# Covering a Thioesterase Surface with a Small Five-Stranded Binder

Picture the surface first: a stretch of helix with greasy and charged side chains, a loop beyond it, and the edge of a strand. It belongs to a bacterial thioesterase domain-containing protein, our target, and a 63-residue minibinder covers it. Structures and outcomes alike are computed, not measured: a structure prediction model scores each interface, and we compare the scores.

Target sequence: MMSLEDIIAEYLKHPMHHNLNMNVELGKNSATITMTIHDSVINLVGILHGAIYFKLIDDACFFAALSARESSFVATSNMTIHYLKPASKGVLIAHAKMITKQGRKYLCECEIKDEEGTIYTYGSGSFIEPKKSYDYQARFKQEPI

Starting binder, the first parent sequence: QTERYRDDVLGLDILNTTTRPSPNRTVIRLDVYNRNTGRRYFVDIDIRRRNGIIRATPRRRPL

Predicted starting complex, target first:
Amino acid sequence: MMSLEDIIAEYLKHPMHHNLNMNVELGKNSATITMTIHDSVINLVGILHGAIYFKLIDDACFFAALSARESSFVATSNMTIHYLKPASKGVLIAHAKMITKQGRKYLCECEIKDEEGTIYTYGSGSFIEPKKSYDYQARFKQEPI
Amino acid sequence: QTERYRDDVLGLDILNTTTRPSPNRTVIRLDVYNRNTGRRYFVDIDIRRRNGIIRATPRRRPL
């Protein structure tokens, strides 16, 4: 089973994630992901694309569930998201908590705030540890360039 | 260990990956080429474990 450090390494090796300047911090039953807003994630009216809020919440909750060290992988079963304030610049901080685990199901919640503590988005959802093991793909074992 | 990757969505090539492990810290260097801008740069991923907390920070660096 991959270590948490190895999983985070594979996550941040992906160009999408290091290109968004994502920082990841894992604690006990918790995870924090920070992201700097830049033009690549802005929608047609000049504010952060709603899908990026979902990505931040989903990824942070994923890591919060993994920080319990009871699973190597969980899949999102459902997520409810409340978009409270538009963002167009600056740093967003997604802080997720794993609230409880019952069998193979993990309940998580996440808030997205700025550095001043203003809440932009709140989400909650559940994640399922599959009965079948999945291997993380080594994305860098592609053909020689 | 050396790994390579081509991302067609962002137009980025990872030309080389090196890993420098140490107790409670690992630094991974990606050698990046942006096909859209023609720029080469490094991305250093600094992963540390201290007091049960893991922190991972990517940083872009010039060649």

On the target, the helix offers Leu4, Glu5, Ile8, Ala9, Leu12 and Lys13. Pro15, His17 and His18 follow, then the loop from Asn19 to Met22 and the strand from Asn23 to Leu26. The binder's fourth and fifth strands do much of the covering. Each design below edits the current parent sequence, which changes only when we say so.

## D13E/V43I/R49I

In the binder, Asp13 touches the target's Ile145, Val43 lies against His18, and Arg49 forms a salt bridge with Glu5. True or false: the D13E/V43I/R49I variant is predicted to bind the target less tightly than the running best does.

Result: True, much less tightly, by prediction. The model finds no reliable placement, so there are no new contacts to read. R49I removes a positive charge facing Glu5, which may contribute, but three edits arrive together. The parent sequence stays.

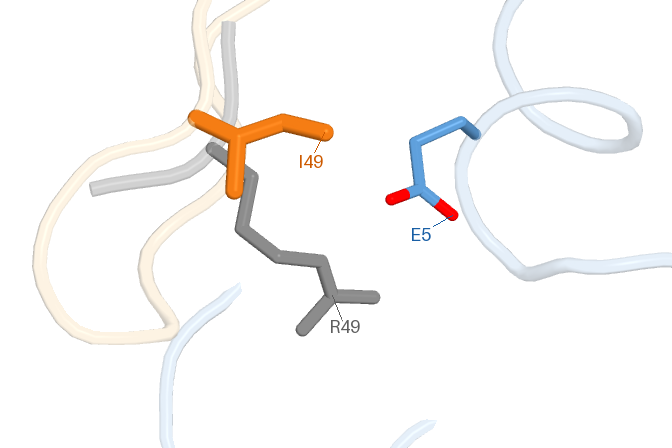
Close-up of R49I with the target's Glu5; the old side chain is gray, the new one orange and the target blue. These views use one predicted model apiece and draw its polar contacts as dashes; the text counts only contacts that most of the models share.

## E3D/L10M/I47H

Glu3, on the binder's first strand, pairs with the target's Lys13, touches Phe140 and sits near the like-charged Glu10. Leu10 rests on Pro15 and Met16; Ile47 covers Glu5 and Ala9. Choose one label for the predicted effect of E3D/L10M/I47H: beneficial, detrimental, or neutral.

Result: Detrimental, and heavily so in the prediction. Again no trustworthy pose emerges. Histidine is more polar than isoleucine, a possible handicap beside Ala9, but the three edits cannot be separated. The parent sequence is unchanged.

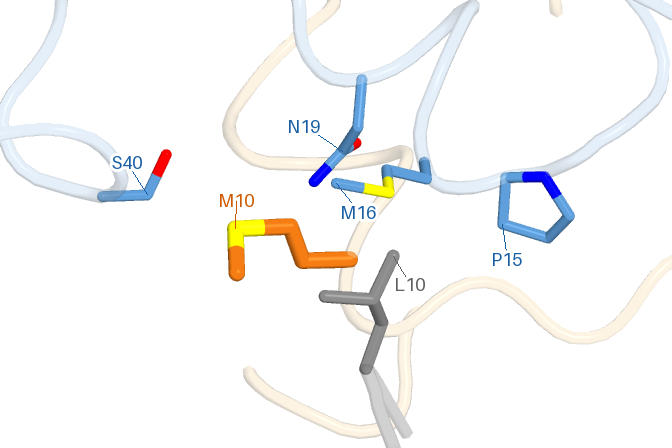
Close-up of L10M, laid onto the earlier design's pose, with target residues Pro15, Met16, Asn19 and Ser40.

## R6Y/I28L/A56N

Arg6 makes only slight contact with the target's Ile145. Ile28, on the third strand, packs against Ala9 and Lys13. Ala56, on the fifth, pairs backbone to backbone with Val24. How would R6Y/I28L/A56N change the predicted interaction with the target?

Result: It would weaken it greatly, the model suggests, and the binding pose becomes uncertain. Asparagine is larger and more polar than alanine, so it may fit poorly at position 56, though its companions share the blame. We keep the parent sequence.

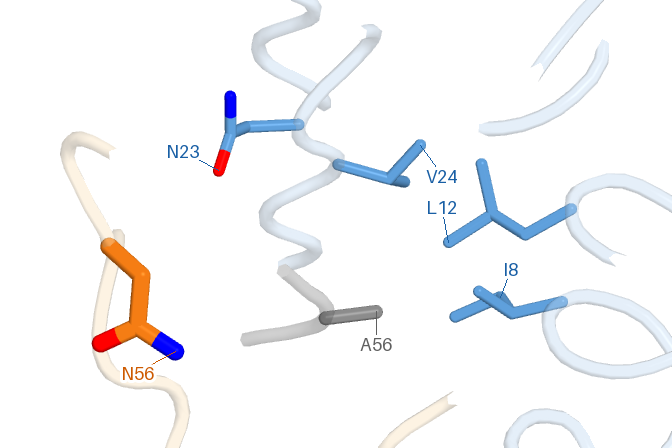
Close-up of A56N, laid onto the earlier design's pose, with target residues Ile8, Leu12, Asn23 and Val24.

## V9L

Val9 sits in a binder loop and has no steady contact with the target. We are deciding which designs to keep: should the V9L variant be expected to bind worse than the running best?

Result: No, about the same, by prediction. Leu9 has no steady contact either, so one greasy side chain probably replaces another without the target noticing. The edit is not carried forward here.

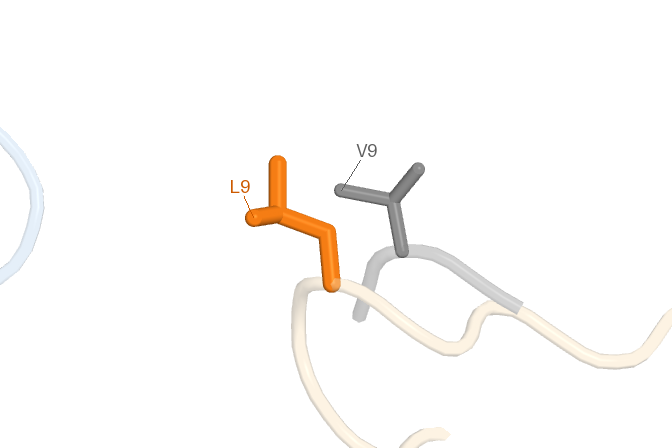
Close-up of V9L, with no target residue near enough to be drawn.

## I54M/P58H

Both positions lie on the fifth strand. Ile54 covers the target's Leu4, Glu5 and Ile8, and its backbone bonds to that of Leu26. Pro58 touches Met22 and Asn23. What happens to predicted binding when the binder carries I54M/P58H?

Result: Binding probably deteriorates, by a plain margin. Met54 keeps the backbone bond, Glu5 and Ile8 but loses Leu4. His58 reaches Leu12 and His18, hydrogen-bonds to the backbone of His17, and pairs backbone to backbone with Met22. Elsewhere, Thr26 gains a hydrogen bond to Glu5 and Tyr41 one to His18, while Glu3 loses its salt bridge with Lys13. This mixed tally doesn't clearly explain the result. The parent sequence stays.

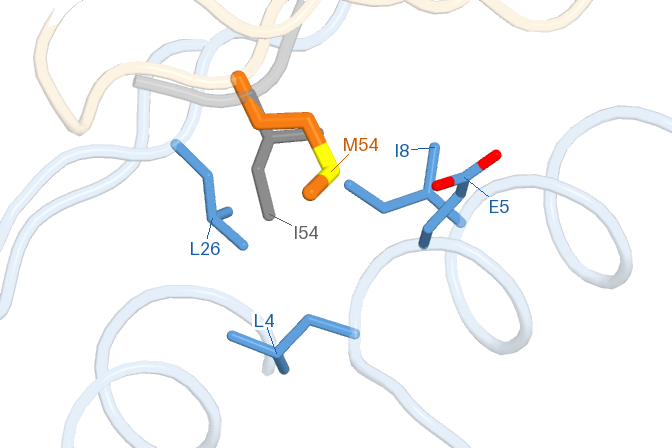
Close-up of I54M with target residues Leu4, Glu5, Ile8 and Leu26.

## V9L/P58R

V9L returns, now with a different edit at position 58, where proline touches the target's Met22 and Asn23. Answer with up, down, or flat: how does the V9L/P58R variant affect predicted binding?

Result: Up, plainly, in the prediction. Arg58 packs on Leu12, His17 and His18, and its side chain hydrogen-bonds to the backbone of Leu12, His17 and Leu20. Its own backbone pairs with Met22. Neighboring Arg59 now reaches Asn21 and the backbone of Met22. Since V9L alone was level, P58R probably supplies the gain, perhaps because a longer side chain covers more of the target. Both edits enter the new parent sequence.

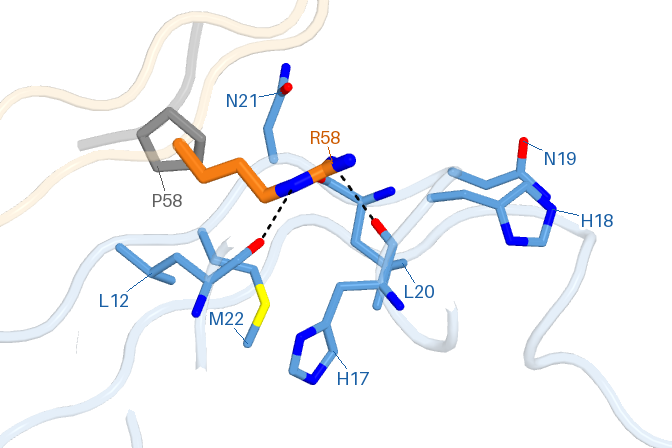
Close-up of P58R with target residues Leu12, His17, His18, Asn19, Leu20, Asn21 and Met22.

## T2Q/D7E/I54N

Thr2 has no steady contact. Asp7 touches the target's Pro15 and forms a salt bridge with Arg139. Ile54 packs on Leu4, Glu5, Ile8 and Leu26, keeping its backbone bond to Leu26. True or false: the T2Q/D7E/I54N variant is predicted to bind less tightly than the running best does.

Result: True, far less tightly, according to the model, with no dependable pose. Asparagine is polar where isoleucine met several greasy side chains, a likely but unisolated cause. The parent sequence holds.

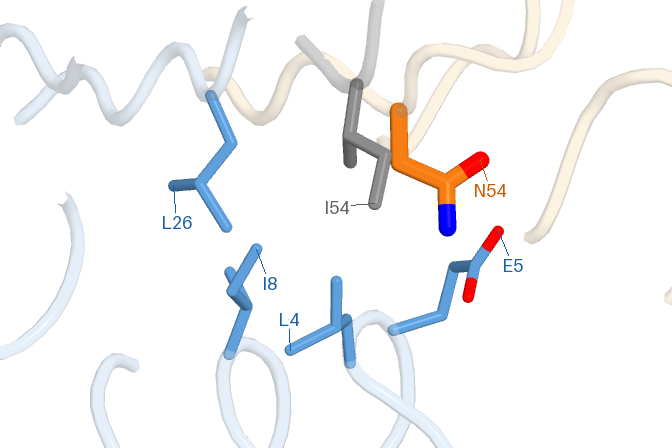
Close-up of I54N, laid onto the earlier design's pose, with target residues Leu4, Glu5, Ile8 and Leu26.

## T2V/A56V

Thr2 is still clear of the target, while Ala56 keeps its backbone pairing with Val24. Valine is greasy, unlike the asparagine tried at 56 before. Choose one label for the predicted effect of T2V/A56V: beneficial, detrimental, or neutral.

Result: Detrimental, by a large predicted margin, and the placement is lost. Valine and asparagine differ in polarity, but both are bigger than alanine, so size may be the trouble at 56. T2V came along, so this remains an inference. The parent sequence is kept.

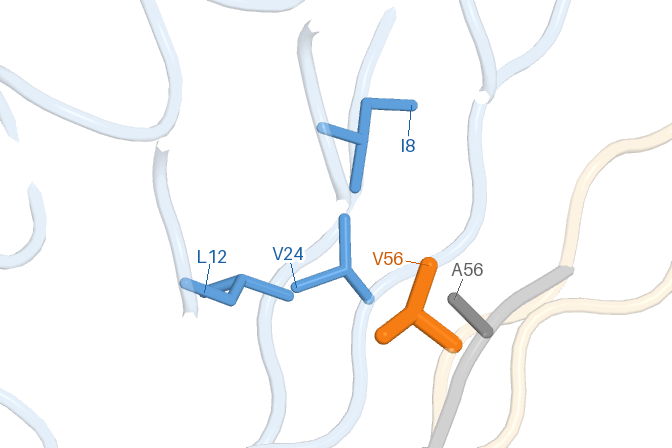
Close-up of A56V with target residues Ile8, Leu12 and Val24.

## I54Y/R55Y/R60K

Three edits fall on the fifth strand. Ile54 covers Leu4, Glu5, Ile8 and Leu26; Arg55 packs on and forms a salt bridge with Glu25; Arg60 hydrogen-bonds to Asn19 and, through its backbone, to Asn21. How would I54Y/R55Y/R60K change the predicted interaction with the target?

Result: It likely wouldn't change it. Tyr54 keeps every contact of Ile54, including the backbone bond to Leu26, and Lys60 keeps both of Arg60's bonds. Tyr55 still packs on Glu25 but, being uncharged, gives up the salt bridge. Arg49 also loses its salt bridge with Glu5, while Thr26 gains a hydrogen bond there. Gains and losses may simply offset. The parent sequence stays.

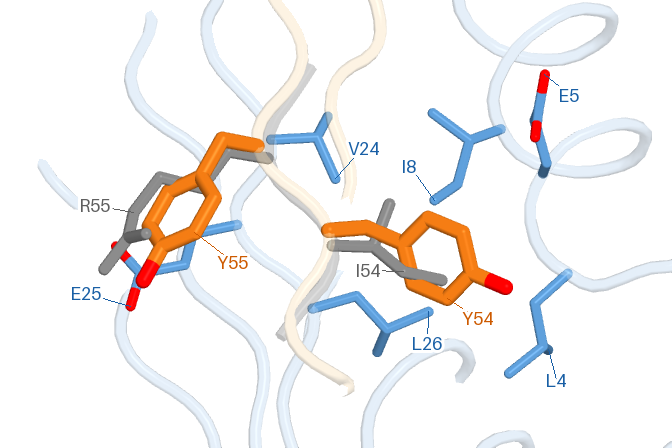
Close-up of I54Y and R55Y with target residues Leu4, Glu5, Ile8, Val24, Glu25 and Leu26.

## I14W/R49F/I54N

Ile14 touches the target's Phe140, Arg49 pairs with Glu5, and Ile54 again covers the patch from Leu4 to Leu26. We must decide what to keep: should the I14W/R49F/I54N variant be expected to bind worse than the running best?

Result: Yes, much worse than the reference, by prediction, with no pose worth trusting. R49F drops a charge opposite Glu5 and I54N puts polarity in a greasy patch; either could hurt, and the design can't say which. Nothing is carried forward.

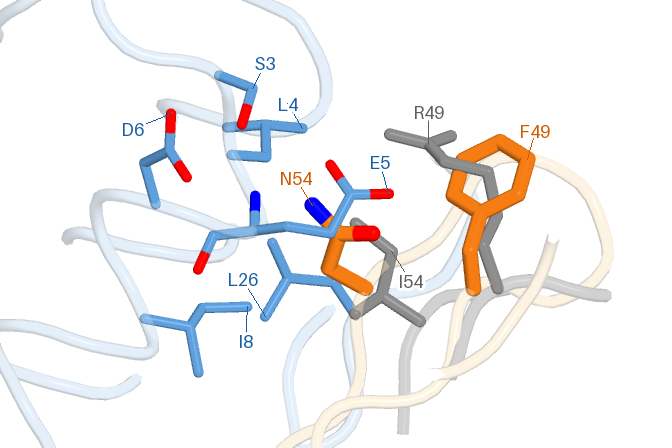
Close-up of I54N and R49F, laid onto the earlier design's pose, with target residues Ser3, Leu4, Glu5, Asp6, Ile8 and Leu26.

## N16E

Asn16, on the binder's second strand, has no steady contact. The edit introduces a negative charge. What happens to predicted binding when the binder carries N16E?

Result: Binding probably stays level. Glu16 finds no steady partner on the target, which fits the absence of any real effect. The parent sequence still has Asn16.

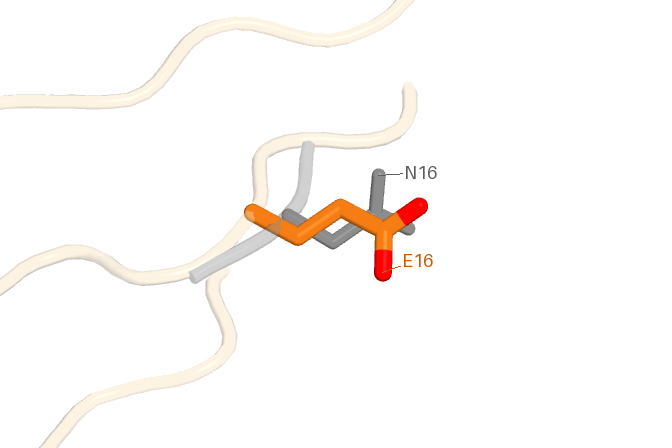
Close-up of N16E, with no target residue near enough to be drawn.

## L10F/A56P

Leu10 rests on the target's Pro15, and Ala56 keeps its backbone bond to Val24. Answer with up, down, or flat: how does the L10F/A56P variant affect predicted binding?

Result: Down, steeply, in the model. The binder shifts on the target. Phe10 now meets Asn19 and His38, while Pro56 packs on Leu12 and Val24 and bonds through its backbone to Asn23 instead. Ile45 loses Lys13 and Ile53 loses Glu25. Proline is also bulkier than alanine, which may help displace the strand, though L10F could contribute. We keep the parent sequence.

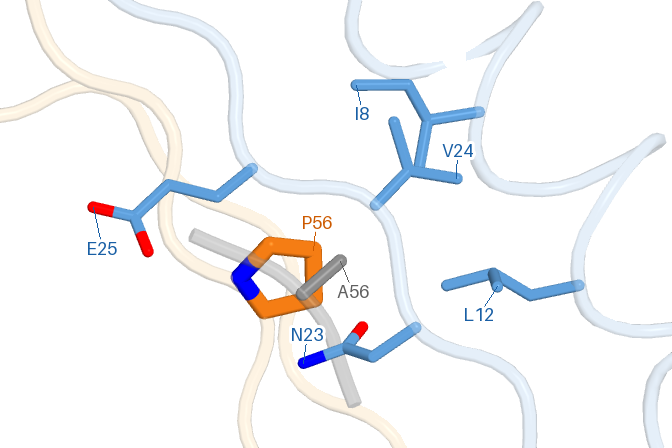
Close-up of A56P with target residues Ile8, Leu12, Asn23, Val24 and Glu25.

## R58M

Arg58 packs on Leu12, His17 and His18, and its side chain hydrogen-bonds to the backbone of Leu12, His17 and Leu20. Methionine cannot replace those charged-group bonds. True or false: the R58M variant is predicted to bind less tightly than the running best does.

Result: False; it is predicted to bind more tightly, by a plain margin. Met58 packs on Leu12, His17, His18 and now Met22, and keeps the backbone pairing with Met22. Tyr41 gains packing and a hydrogen bond at His18, and Val43 touches His18 again. A long, greasy side chain probably suits Leu12 and Met22 well enough to outweigh the lost bonds. As the only edit, R58M earns the credit and joins the parent sequence.

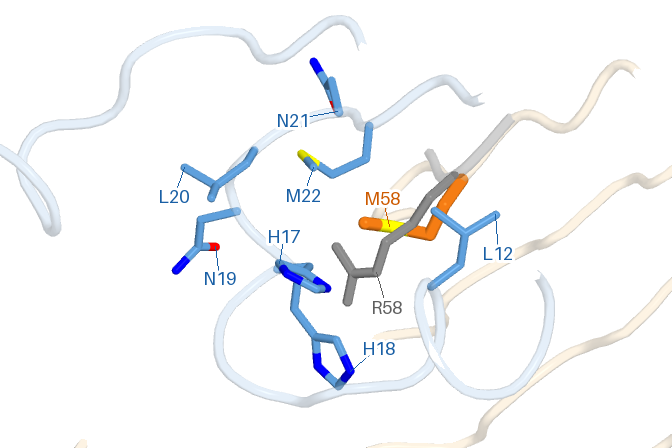
Close-up of R58M with target residues Leu12, His17, His18, Asn19, Leu20, Asn21 and Met22.

## D8P

Asp8 lies in a binder loop without steady contact. Choose one label for the predicted effect of D8P: beneficial, detrimental, or neutral.

Result: Neutral, by prediction. Pro8 has no steady contact either, so the lost charge probably had no partner to miss. The parent sequence stays as it was.

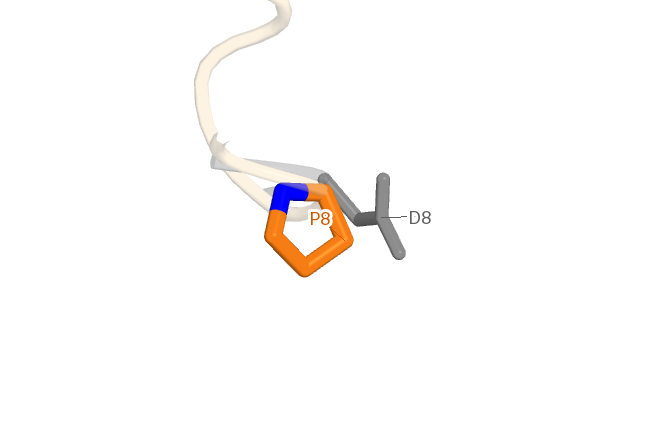
Close-up of D8P, with no target residue near enough to be drawn.

## D8P/N16E/P23D

Two familiar edits return together, joined by P23D in another loop. None of the three old residues has steady contact with the target. How would D8P/N16E/P23D change the predicted interaction?

Result: It would strengthen it, plainly, the model suggests. Glu16 now packs on Lys13 and forms a salt bridge with it, Pro8 grazes Gln142, and Asp23 stays clear. Arg60 regains its backbone bond to Asn21. The opposite charges of Glu16 and Lys13 probably help, yet N16E alone was level on an earlier parent and P23D was never tested alone, so the credit belongs to the set. All three edits enter the parent sequence.

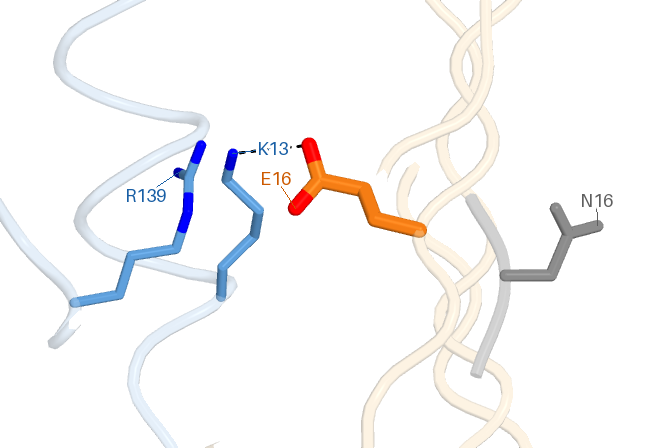
Close-up of N16E, with the old binder laid onto the new pose and target residues Lys13 and Arg139.

## R49K/A56V

Arg49 pairs with the target's Glu5, and Ala56 with the backbone of Val24. R49K preserves the positive charge; A56V adds bulk. Should we expect the R49K/A56V variant to bind worse than the running best?

Result: Yes, far worse than the reference, by prediction. Lys49 keeps the salt bridge, and Val56 keeps the backbone bond while packing on Ile8 and Leu12. But Ile47 loses Ala9, Ile54 loses Ile8, and Arg55 loses its packing on Glu25. Valine's extra size may crowd its neighbors, although these contacts alone hardly explain so large a drop. The parent sequence stays.

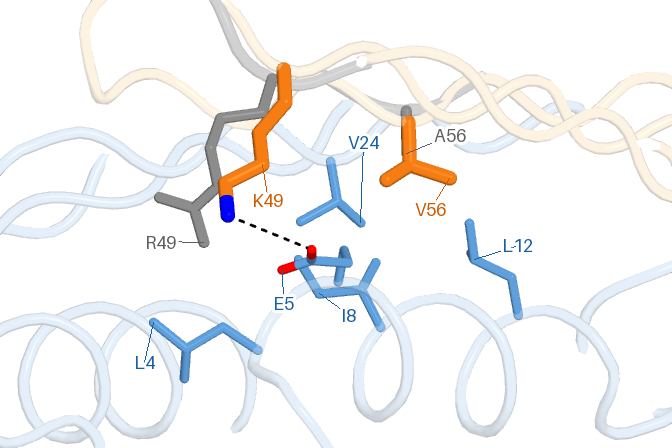
Close-up of A56V and R49K with target residues Leu4, Glu5, Ile8, Leu12 and Val24.

## I54Y/A56D

Ile54 packs on Leu4, Glu5 and Ile8 and bonds through its backbone to Leu26; Ala56 pairs with Val24. Tyrosine at 54 has already appeared in a design that held level. What happens to predicted binding when the binder carries I54Y/A56D?

Result: Binding probably deteriorates, and severely, with no reliable pose. Aspartate is larger than alanine and charged, so A56D is the likelier culprit, but the pair was not split. The parent sequence is unchanged.

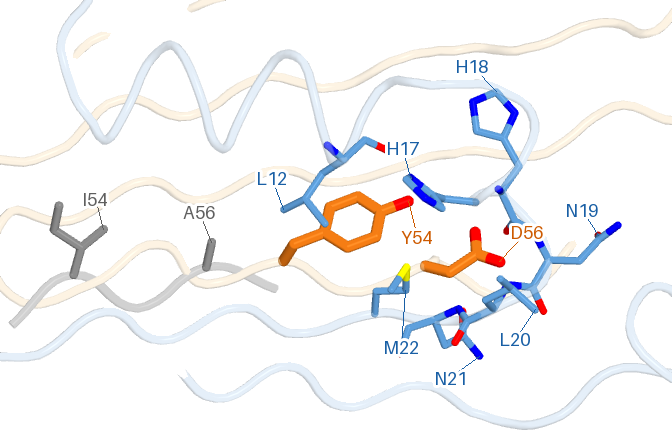
Close-up of I54Y and A56D, laid onto the earlier design's pose, with target residues Leu12, His17, His18, Asn19, Leu20, Asn21 and Met22.

## The best design

The overall best is the D8P/N16E/P23D design, which also carries V9L and methionine at position 58. It is predicted to bind far better than the starting binder.

Final binder sequence: QTERYRDPLLGLDILETTTRPSDNRTVIRLDVYNRNTGRRYFVDIDIRRRNGIIRATMRRRPL

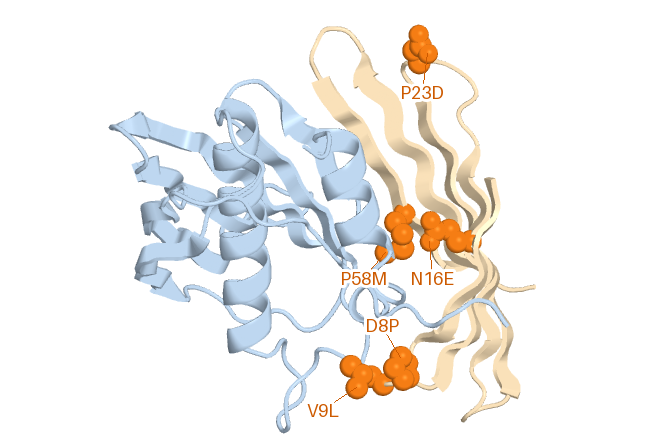
The whole final complex, with the target pale blue, the binder pale orange and the side chains that differ from the start shown as orange spheres.

## What this target wants from a binder

The fifth strand carries much of the interface. At position 58, the predictions favor a long side chain over Leu12, His17 and His18: arginine improves on proline, and greasy methionine improves on arginine. At 56, keep alanine. Asparagine, valine, proline and aspartate all appear in designs with large predicted losses, always alongside other edits, so small size is a well-supported guess, not a proof.

At 54, a greasy residue suits Leu4 and Ile8. Isoleucine is the safe choice, tyrosine held level in one set, and asparagine appears only in failing sets. At 49, a positive charge facing Glu5 looks sensible, but one design lost that salt bridge and stayed level. An acidic residue at 16 can meet Lys13, though its benefit appeared only in company.

Avoid bulk at 56 and polar side chains at 54. Loop positions 8 and 9 tolerate change, but expect little from them alone.